A tryptophan in a loop marks one end of a binding site on the bacterial thiol:disulfide interchange protein DsbD N-terminal domain-containing protein. From there, the site runs past histidine-bearing loops to strands rich in charged side chains, and a 75-residue minibinder lays two helices against it. All structures and outcomes here are computed predictions, and none has been measured in an experiment.

The target: MRMKLYLISLLLIVIPLMESHAGEADVVAVKVVAQQEDTYRFDVTVSHQDEGWKHYADKWDIVGPDGTVFGTRTLLHPHVDEQPFERSLSGVKIPKDIQQITVRAHDLVHQYGGKVMVVTLP

The starting binder: SPALIAALEKQDQKLSQRMKREERAKYQAEAARINADGGLSETERAARLERAREKQERALDVIDIYYLGRHEARQ

In silico complex, binder last:
Amino acid sequence: MRMKLYLISLLLIVIPLMESHAGEADVVAVKVVAQQEDTYRFDVTVSHQDEGWKHYADKWDIVGPDGTVFGTRTLLHPHVDEQPFERSLSGVKIPKDIQQITVRAHDLVHQYGGKVMVVTLP
Amino acid sequence: SPALIAALEKQDQKLSQRMKREERAKYQAEAARINADGGLSETERAARLERAREKQERALDVIDIYYLGRHEARQ
């Protein structure tokens, strides 16, 4: 009498149970418009997979070559279905001797880890 | 209850997004009218576009502030 021992082949499919997480907040476009007396308006477009109040792009900064922050735009609300989105900051005062600035975006989880843009002031 | 709060937060997200889409559409329509006005100088056109942009930015801020307040009240 012969017993067939079939080990049920272990299900070899690794089930990917990992949740997809939003990445860093990226700056995807910047427009700069000169205003008065060394002041500027910045129109900044950010892209981020906002997930809600615990993880969203919550600000972006205008930063000089030495790390001086000339302005910060607070993003007050998650933009889950409005990506990418543009917000503006007016009246940003930047000394005349500064010709380039960096725009960086921040999210609650990855901080400043995303794509930046370097912009020449008009 | 936590389930009720989550449902209210989801409703608020949808309403805020709709209100913002409407404000952006108002701006796009106004910008189109300004750009099509052949009677404006370059300087007048730029000034009107700037005022329209500022009006949109204020409206988007009002919407965000309102729904931030609703979120904070539920904490």

The binder's first helix mainly meets the loops, while its second spans both strands and loops. Each candidate is compared with the template, meaning the best design so far.

Problem: Estimate whether changing the binder's Leu60 to Tyr and Asp61 to Tyr improves, impairs or maintains binding.

Solution: It likely impairs it severely. In the middle of the second helix, Leu60 rests against the target's Arg87, and Asp61 forms salt bridges with the target's Arg73 and Arg87. The candidate has no reliable predicted placement. Lost charge and added bulk are both plausible causes.

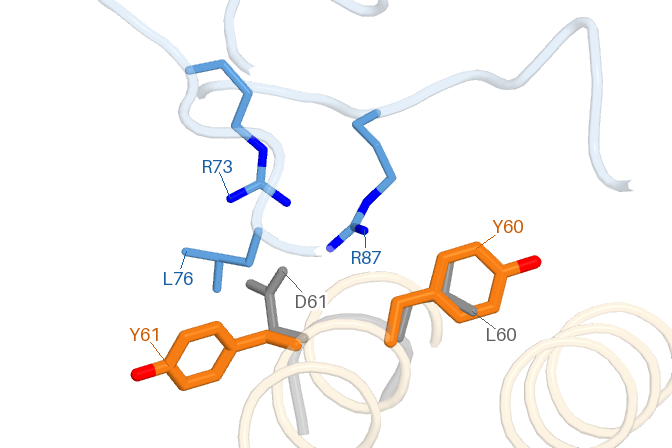
Leu60 to Tyr and Asp61 to Tyr, overlaid on the template's pose, with old side chains gray, new ones orange and the target's Arg73, Leu76 and Arg87 blue. Each close-up shows one of several predicted models, with close polar atoms joined by dashes; some don't hold up in repeat predictions, and the text doesn't count them.

Problem: How would binding shift if the binder took on Asp61 to Glu?

Solution: It would likely weaken sharply. Glutamate keeps the charge that pairs with the target's Arg73 and Arg87, yet no convincing complex emerges. It is one carbon longer, which suggests that these arginines need the acid at a particular distance.

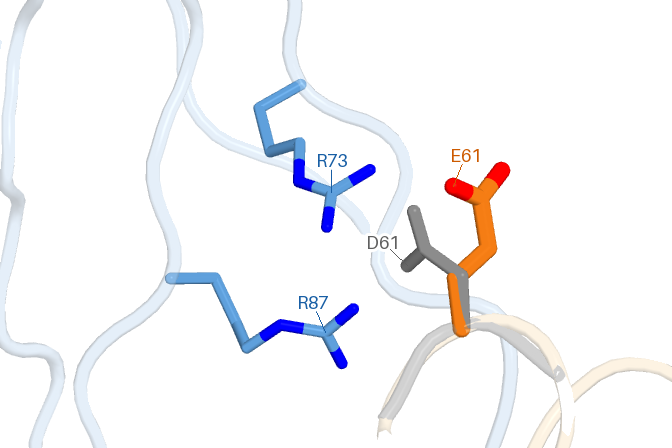
Asp61 to Glu, overlaid on the template's pose beside the target's Arg73 and Arg87.

Problem: What is the predicted effect of His71 to Ile on binding?

Solution: Negative, and strongly so. Near the end of the second helix, His71 lies against the target's Trp53. With isoleucine, the binder finds no dependable position. A branched aliphatic group may be a poor substitute for a flat, polar ring beside tryptophan.

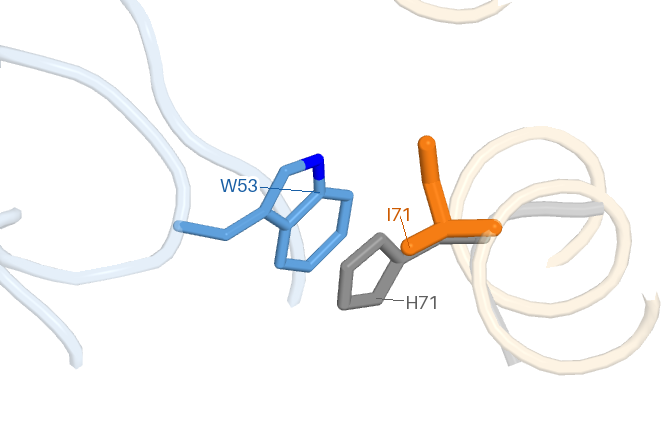
His71 to Ile, overlaid on the template's pose beside the target's Trp53.

Problem: How would you characterise the impact of Arg53 to His on the bound state?

Solution: The modelled bound state is greatly stabilised. The binder's Arg53, on the second helix, forms salt bridges with the target's Asp43 and Glu86, but sits close to its positive Lys31 and Arg41. Histidine still leans on Arg41 and hydrogen bonds to Asp43. Being mostly uncharged, it probably fits this mixed patch without the repulsion.

Elsewhere, the binder's Lys20 and Asp64 gain hydrogen bonds to the target's His77, and the binder's Leu68 reaches the target's Leu76. This candidate becomes the template.

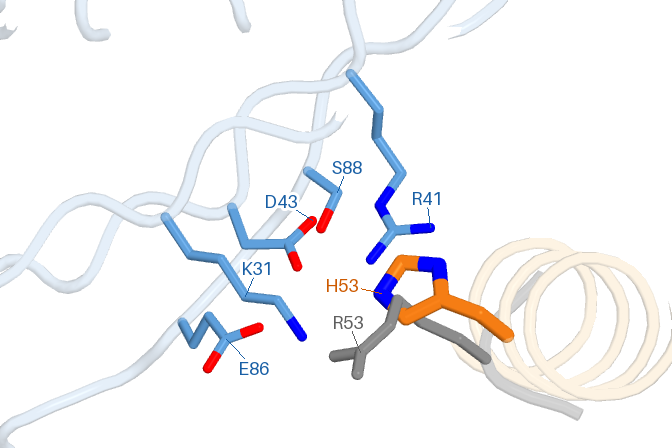
Arg53 to His among the target's Lys31, Arg41, Asp43, Glu86 and Ser88.

Problem: Is a candidate with Glu50 to Gln and Leu68 to Ile better, worse or the same as the template for binding?

Solution: Worse, by prediction. On the second helix, Glu50 hydrogen bonds to the target's Gln35 and pairs with its Arg41, whereas neutral glutamine hardly reaches either. Further along, Leu68 touches the target's Trp53 and Leu76, and isoleucine trades Trp53 for His77. Either loss could be responsible, and new contacts elsewhere do not compensate.

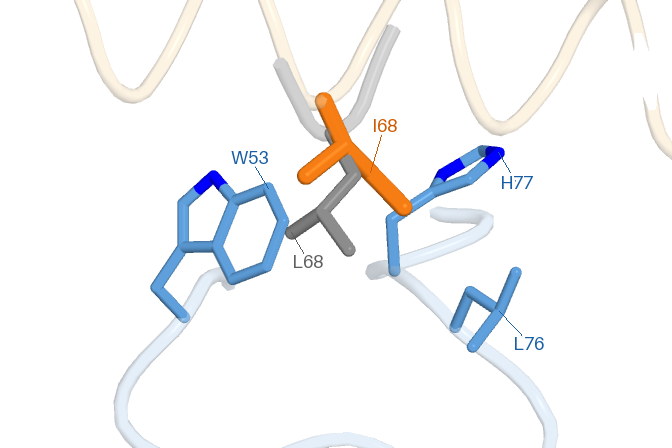
Leu68 to Ile with the target's Trp53, Leu76 and His77.

Problem: Is Tyr67 to Gly expected to improve, impair or maintain binding?

Solution: It likely impairs it badly. The template's Tyr67, on the second helix, sits against the target's Trp53 and His77, and glycine all but abandons them. The additional contacts with the target's His77 and Leu76 that arrived with the binder's His53 also vanish. Removing the ring probably leaves a gap, and glycine may loosen the helix too.

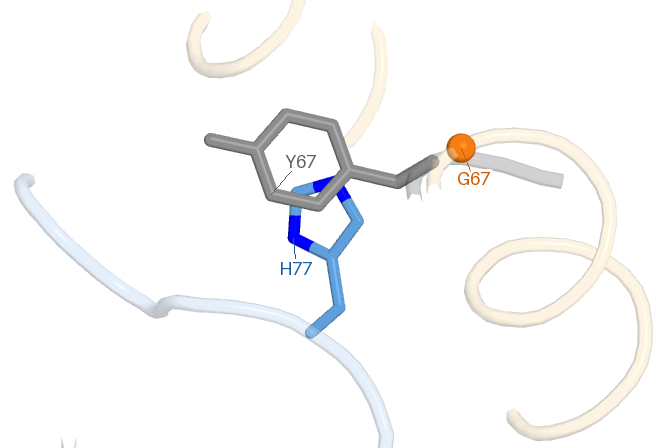
Tyr67 to Gly near the target's His77, with the template overlaid on the candidate's pose.

Problem: How would binding shift with Glu50 to Tyr and Glu57 to Asn?

Solution: It would probably weaken a great deal. Tyrosine keeps the hydrogen bond to the target's Gln35 but loses the salt bridge to its Arg41. Two turns along, Glu57 pairs with the target's Arg73 and Arg87 and bonds to its Ser88 backbone, while asparagine manages only a hydrogen bond to Arg73. The binder's Asp61 also lets go of Arg87. Withdrawing acids from this arginine-rich surface seems costly, though the two changes cannot be weighed separately.

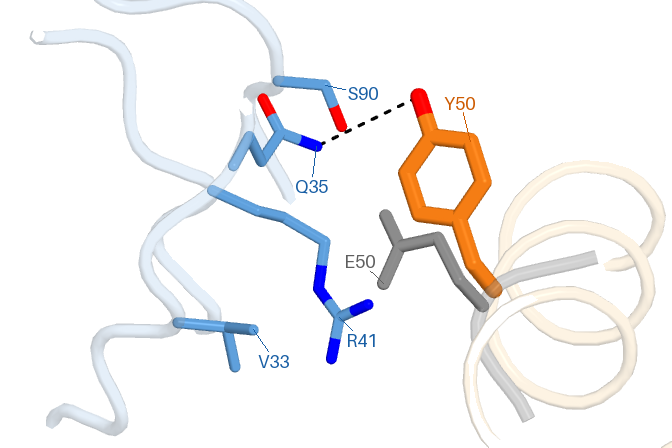
Glu50 to Tyr with the target's Val33, Gln35, Arg41 and Ser90.

Problem: What effect is His53 to Ser expected to have on binding?

Solution: Negative, by a wide margin. The binder's His53 lies along the target's Arg41 and bonds to its Asp43. Serine is probably too short to do both, and the candidate has no trustworthy bound arrangement.

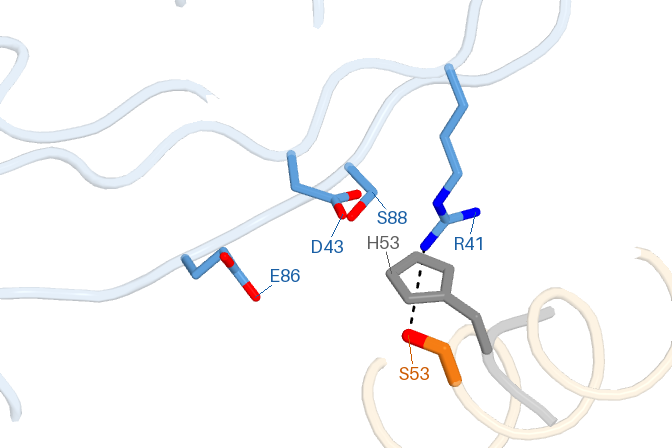
His53 to Ser with the target's Arg41, Asp43, Glu86 and Ser88.

Problem: What does His53 to Gln do to the bound state?

Solution: It is predicted to be heavily destabilised. Glutamine has more reach than serine and can hydrogen bond, but again the binder's placement is uncertain. Polarity alone appears insufficient, so the shape of histidine's ring may matter beside the target's Arg41 and Asp43.

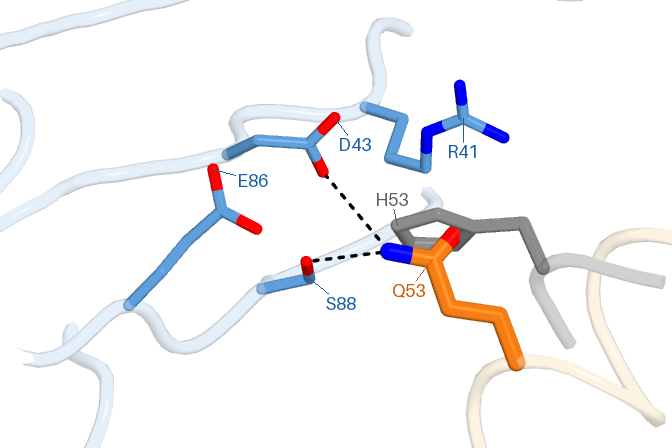
His53 to Gln with the target's Arg41, Asp43, Glu86 and Ser88.

Problem: With Gln13 to Asn and Tyr67 to Phe, is binding better, worse or the same?

Solution: Better, according to the prediction. On the first helix, Gln13 only grazes the target's Val80 and Asp81, and asparagine is similarly peripheral. Phenylalanine merely brushes the target's His77, where tyrosine rested on both His77 and Trp53.

Nearby, the binder's Gln17 gains a hydrogen bond to the target's Asp81 backbone, and the binder's Arg24 replaces its Lys20 as partner to the target's Glu82. The hydrogen bonds to His77 disappear. These mixed shifts do not clearly explain the gain. Both changes enter the template.

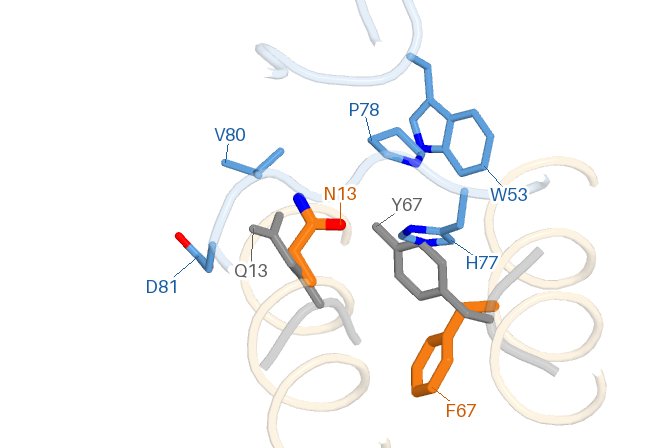
Gln13 to Asn and Tyr67 to Phe with the target's Trp53, His77, Pro78, Val80 and Asp81.

Problem: Estimate whether Ala31 to Val with His53 to Arg improves, impairs or maintains binding.

Solution: The pair likely impairs it greatly. Position 31, on the first helix, has no lasting target contact with either residue. Arginine recovers salt bridges to the target's Asp43 and Glu86 but again puts positive charge beside its Arg41, and the binder's Glu50 loses its bond to the target's Gln35. The earlier direct comparison of arginine and histidine makes position 53 the likelier cause.

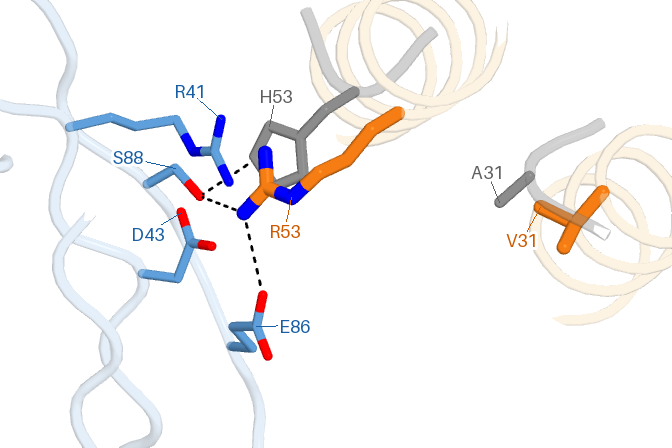
His53 to Arg and Ala31 to Val, shown with the target's Arg41, Asp43, Glu86 and Ser88.

Problem: How would binding shift if the binder took on Gln17 to Ala?

Solution: It would probably strengthen. This first-helix position gives up its hydrogen bond to the target's Asp81 backbone, yet alanine still nestles against Asp81 and Glu82. The binder's Lys20 takes back the Glu82 salt bridge from Arg24, and its Phe67 settles on the target's His77. A smaller side chain may let the loop sit more comfortably. Ala17 joins the template.

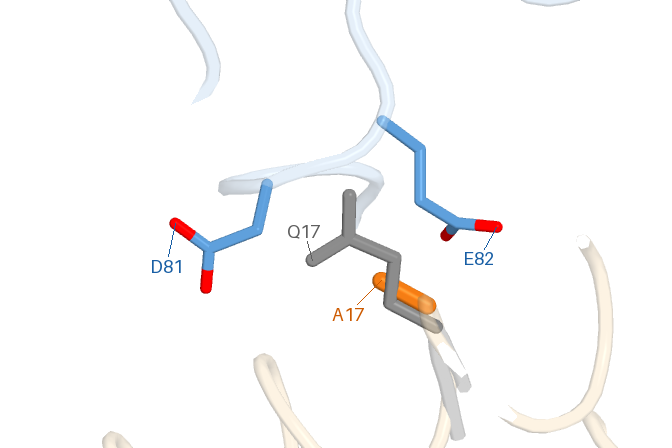
Gln17 to Ala beside the target's Asp81 and Glu82.

Problem: What is the predicted effect on binding of Arg24 to Lys with Asp64 to Thr?

Solution: Negative, and steeply so. The binder's Arg24 hydrogen bonds to the target's Glu86 backbone, while Asp64, on the second helix, touches the target's His77 and pairs with its Arg87. No credible complex is predicted for the candidate. Losing an acid beside Arg87 is a reasonable suspect, but lysine may contribute.

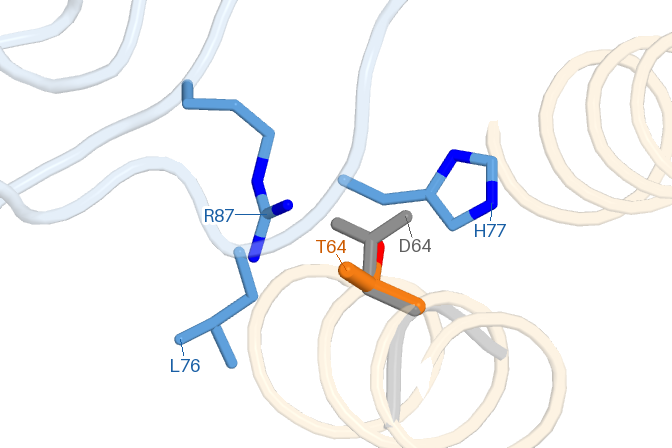
Asp64 to Thr, overlaid on the template's pose with the target's Leu76, His77 and Arg87.

Problem: How would you describe the impact of Lys20 to Tyr on the bound state?

Solution: The computed bound state is destabilised. From the first helix, Lys20 bonds to the target's His79 and pairs with its Glu82, despite lying near its positive Arg87. Tyrosine lies against all of these and bonds to the target's His77, but cannot form the salt bridge. Meanwhile the binder's Glu57 loses its links to the target's Arg73, Arg87 and Ser88 backbone. The ring seems to gain local packing at the expense of charge pairing.

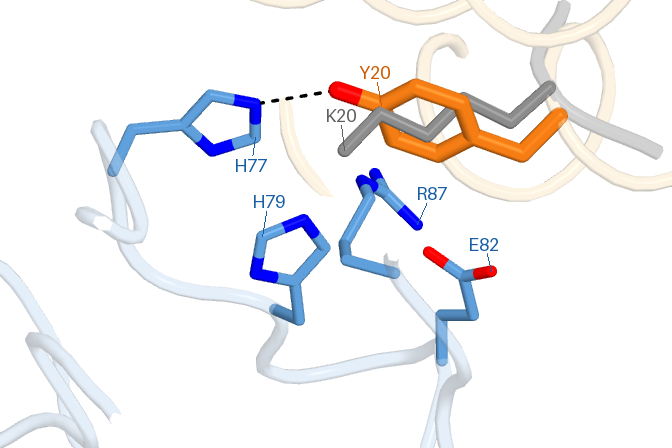
Lys20 to Tyr among the target's His77, His79, Glu82 and Arg87.

Problem: Is the Ala6 to Glu candidate better, worse or the same as the template for binding?

Solution: About the same, as predicted binding goes. Position 6 lies early in the first helix, where neither side chain holds a contact with the target, so the new charge presumably has little to act on. The template keeps alanine.

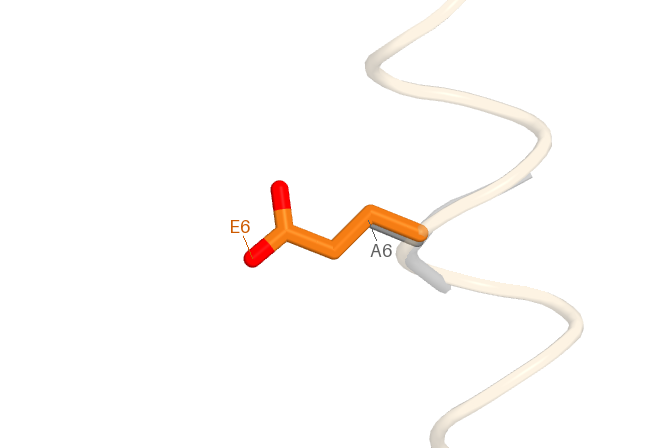
Ala6 to Glu, with no target residue near enough to draw.

Problem: Would you expect Phe67 to Tyr to improve, impair or maintain binding?

Solution: It likely maintains it. Both rings rest on the target's His77, so the hydroxyl seems to matter little. This hints that the binder's Asn13 drove the earlier paired gain, although it is never tested alone and the template has since changed. Phe67 stays.

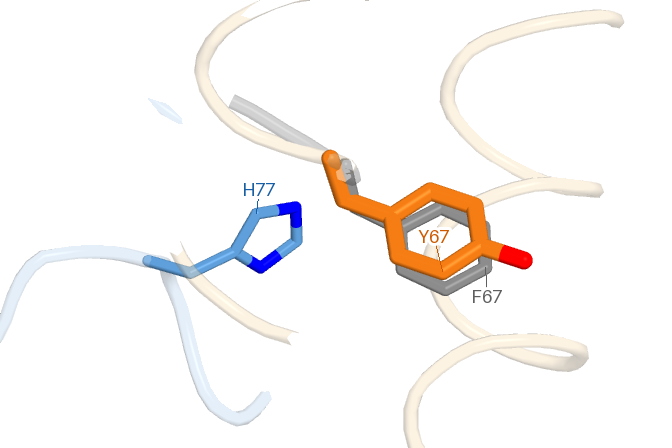
Phe67 to Tyr beside the target's His77.

Problem: How would binding shift with Ile65 to Phe and Phe67 to Trp?

Solution: It would probably not shift much. On the second helix, position 65 still meets the target's Leu76 and position 67 its His77, although the binder's Glu9 loses a hydrogen bond to the target's Trp53. There appears to be room for larger rings, with no net reward. Neither change is kept.

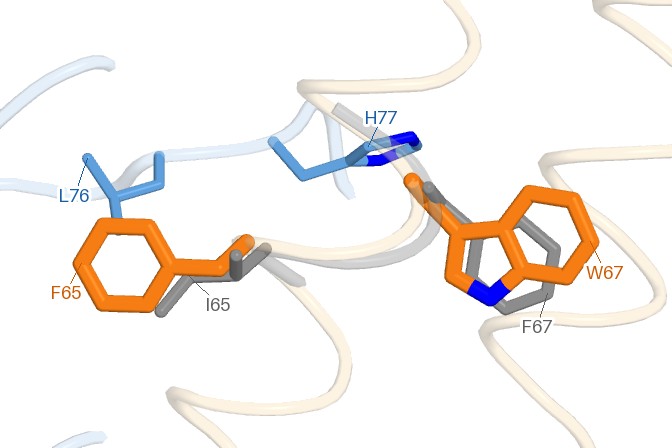
Ile65 to Phe and Phe67 to Trp with the target's Leu76 and His77.

The best design overall carries Gln13 to Asn, Gln17 to Ala, Arg53 to His and Tyr67 to Phe, and its predicted binding is far better than that of the starting binder.

Its sequence: SPALIAALEKQDNKLSARMKREERAKYQAEAARINADGGLSETERAARLERAHEKQERALDVIDIYFLGRHEARQ

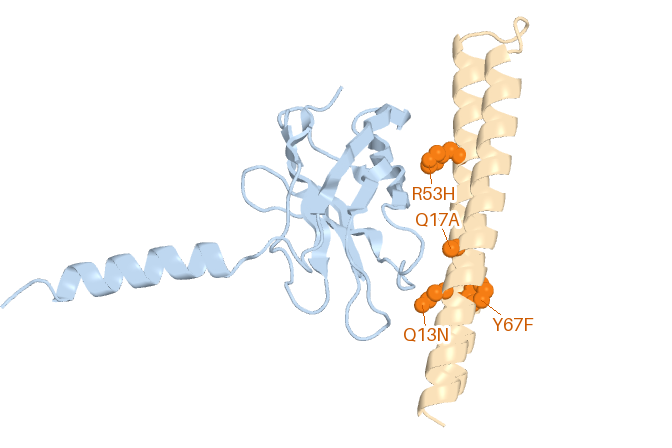
The final complex, with the target pale blue, the binder pale orange and side chains that differ from the start as orange spheres.

Against this target, the predictions favor an acidic face on the binder's second helix. Glu50 meets the target's Arg41, Glu57 and Asp61 meet its Arg73 and Arg87, and Asp64 also pairs with Arg87. Length counts at binder position 61, where even glutamate fares badly. At binder position 53, facing the target's Arg41 and Asp43, histidine is strongly preferred to arginine, serine or glutamine.

Along the target's loops, the predictions favor a binder with a small residue at 17, lysine at 20 for the target's Glu82, an aromatic ring at 67 for its His77, and histidine at 71 for its Trp53, probably helped by leucine at 68. They argue against neutralising the acids, or placing tyrosine at 20, glycine at 67 or isoleucine at 71.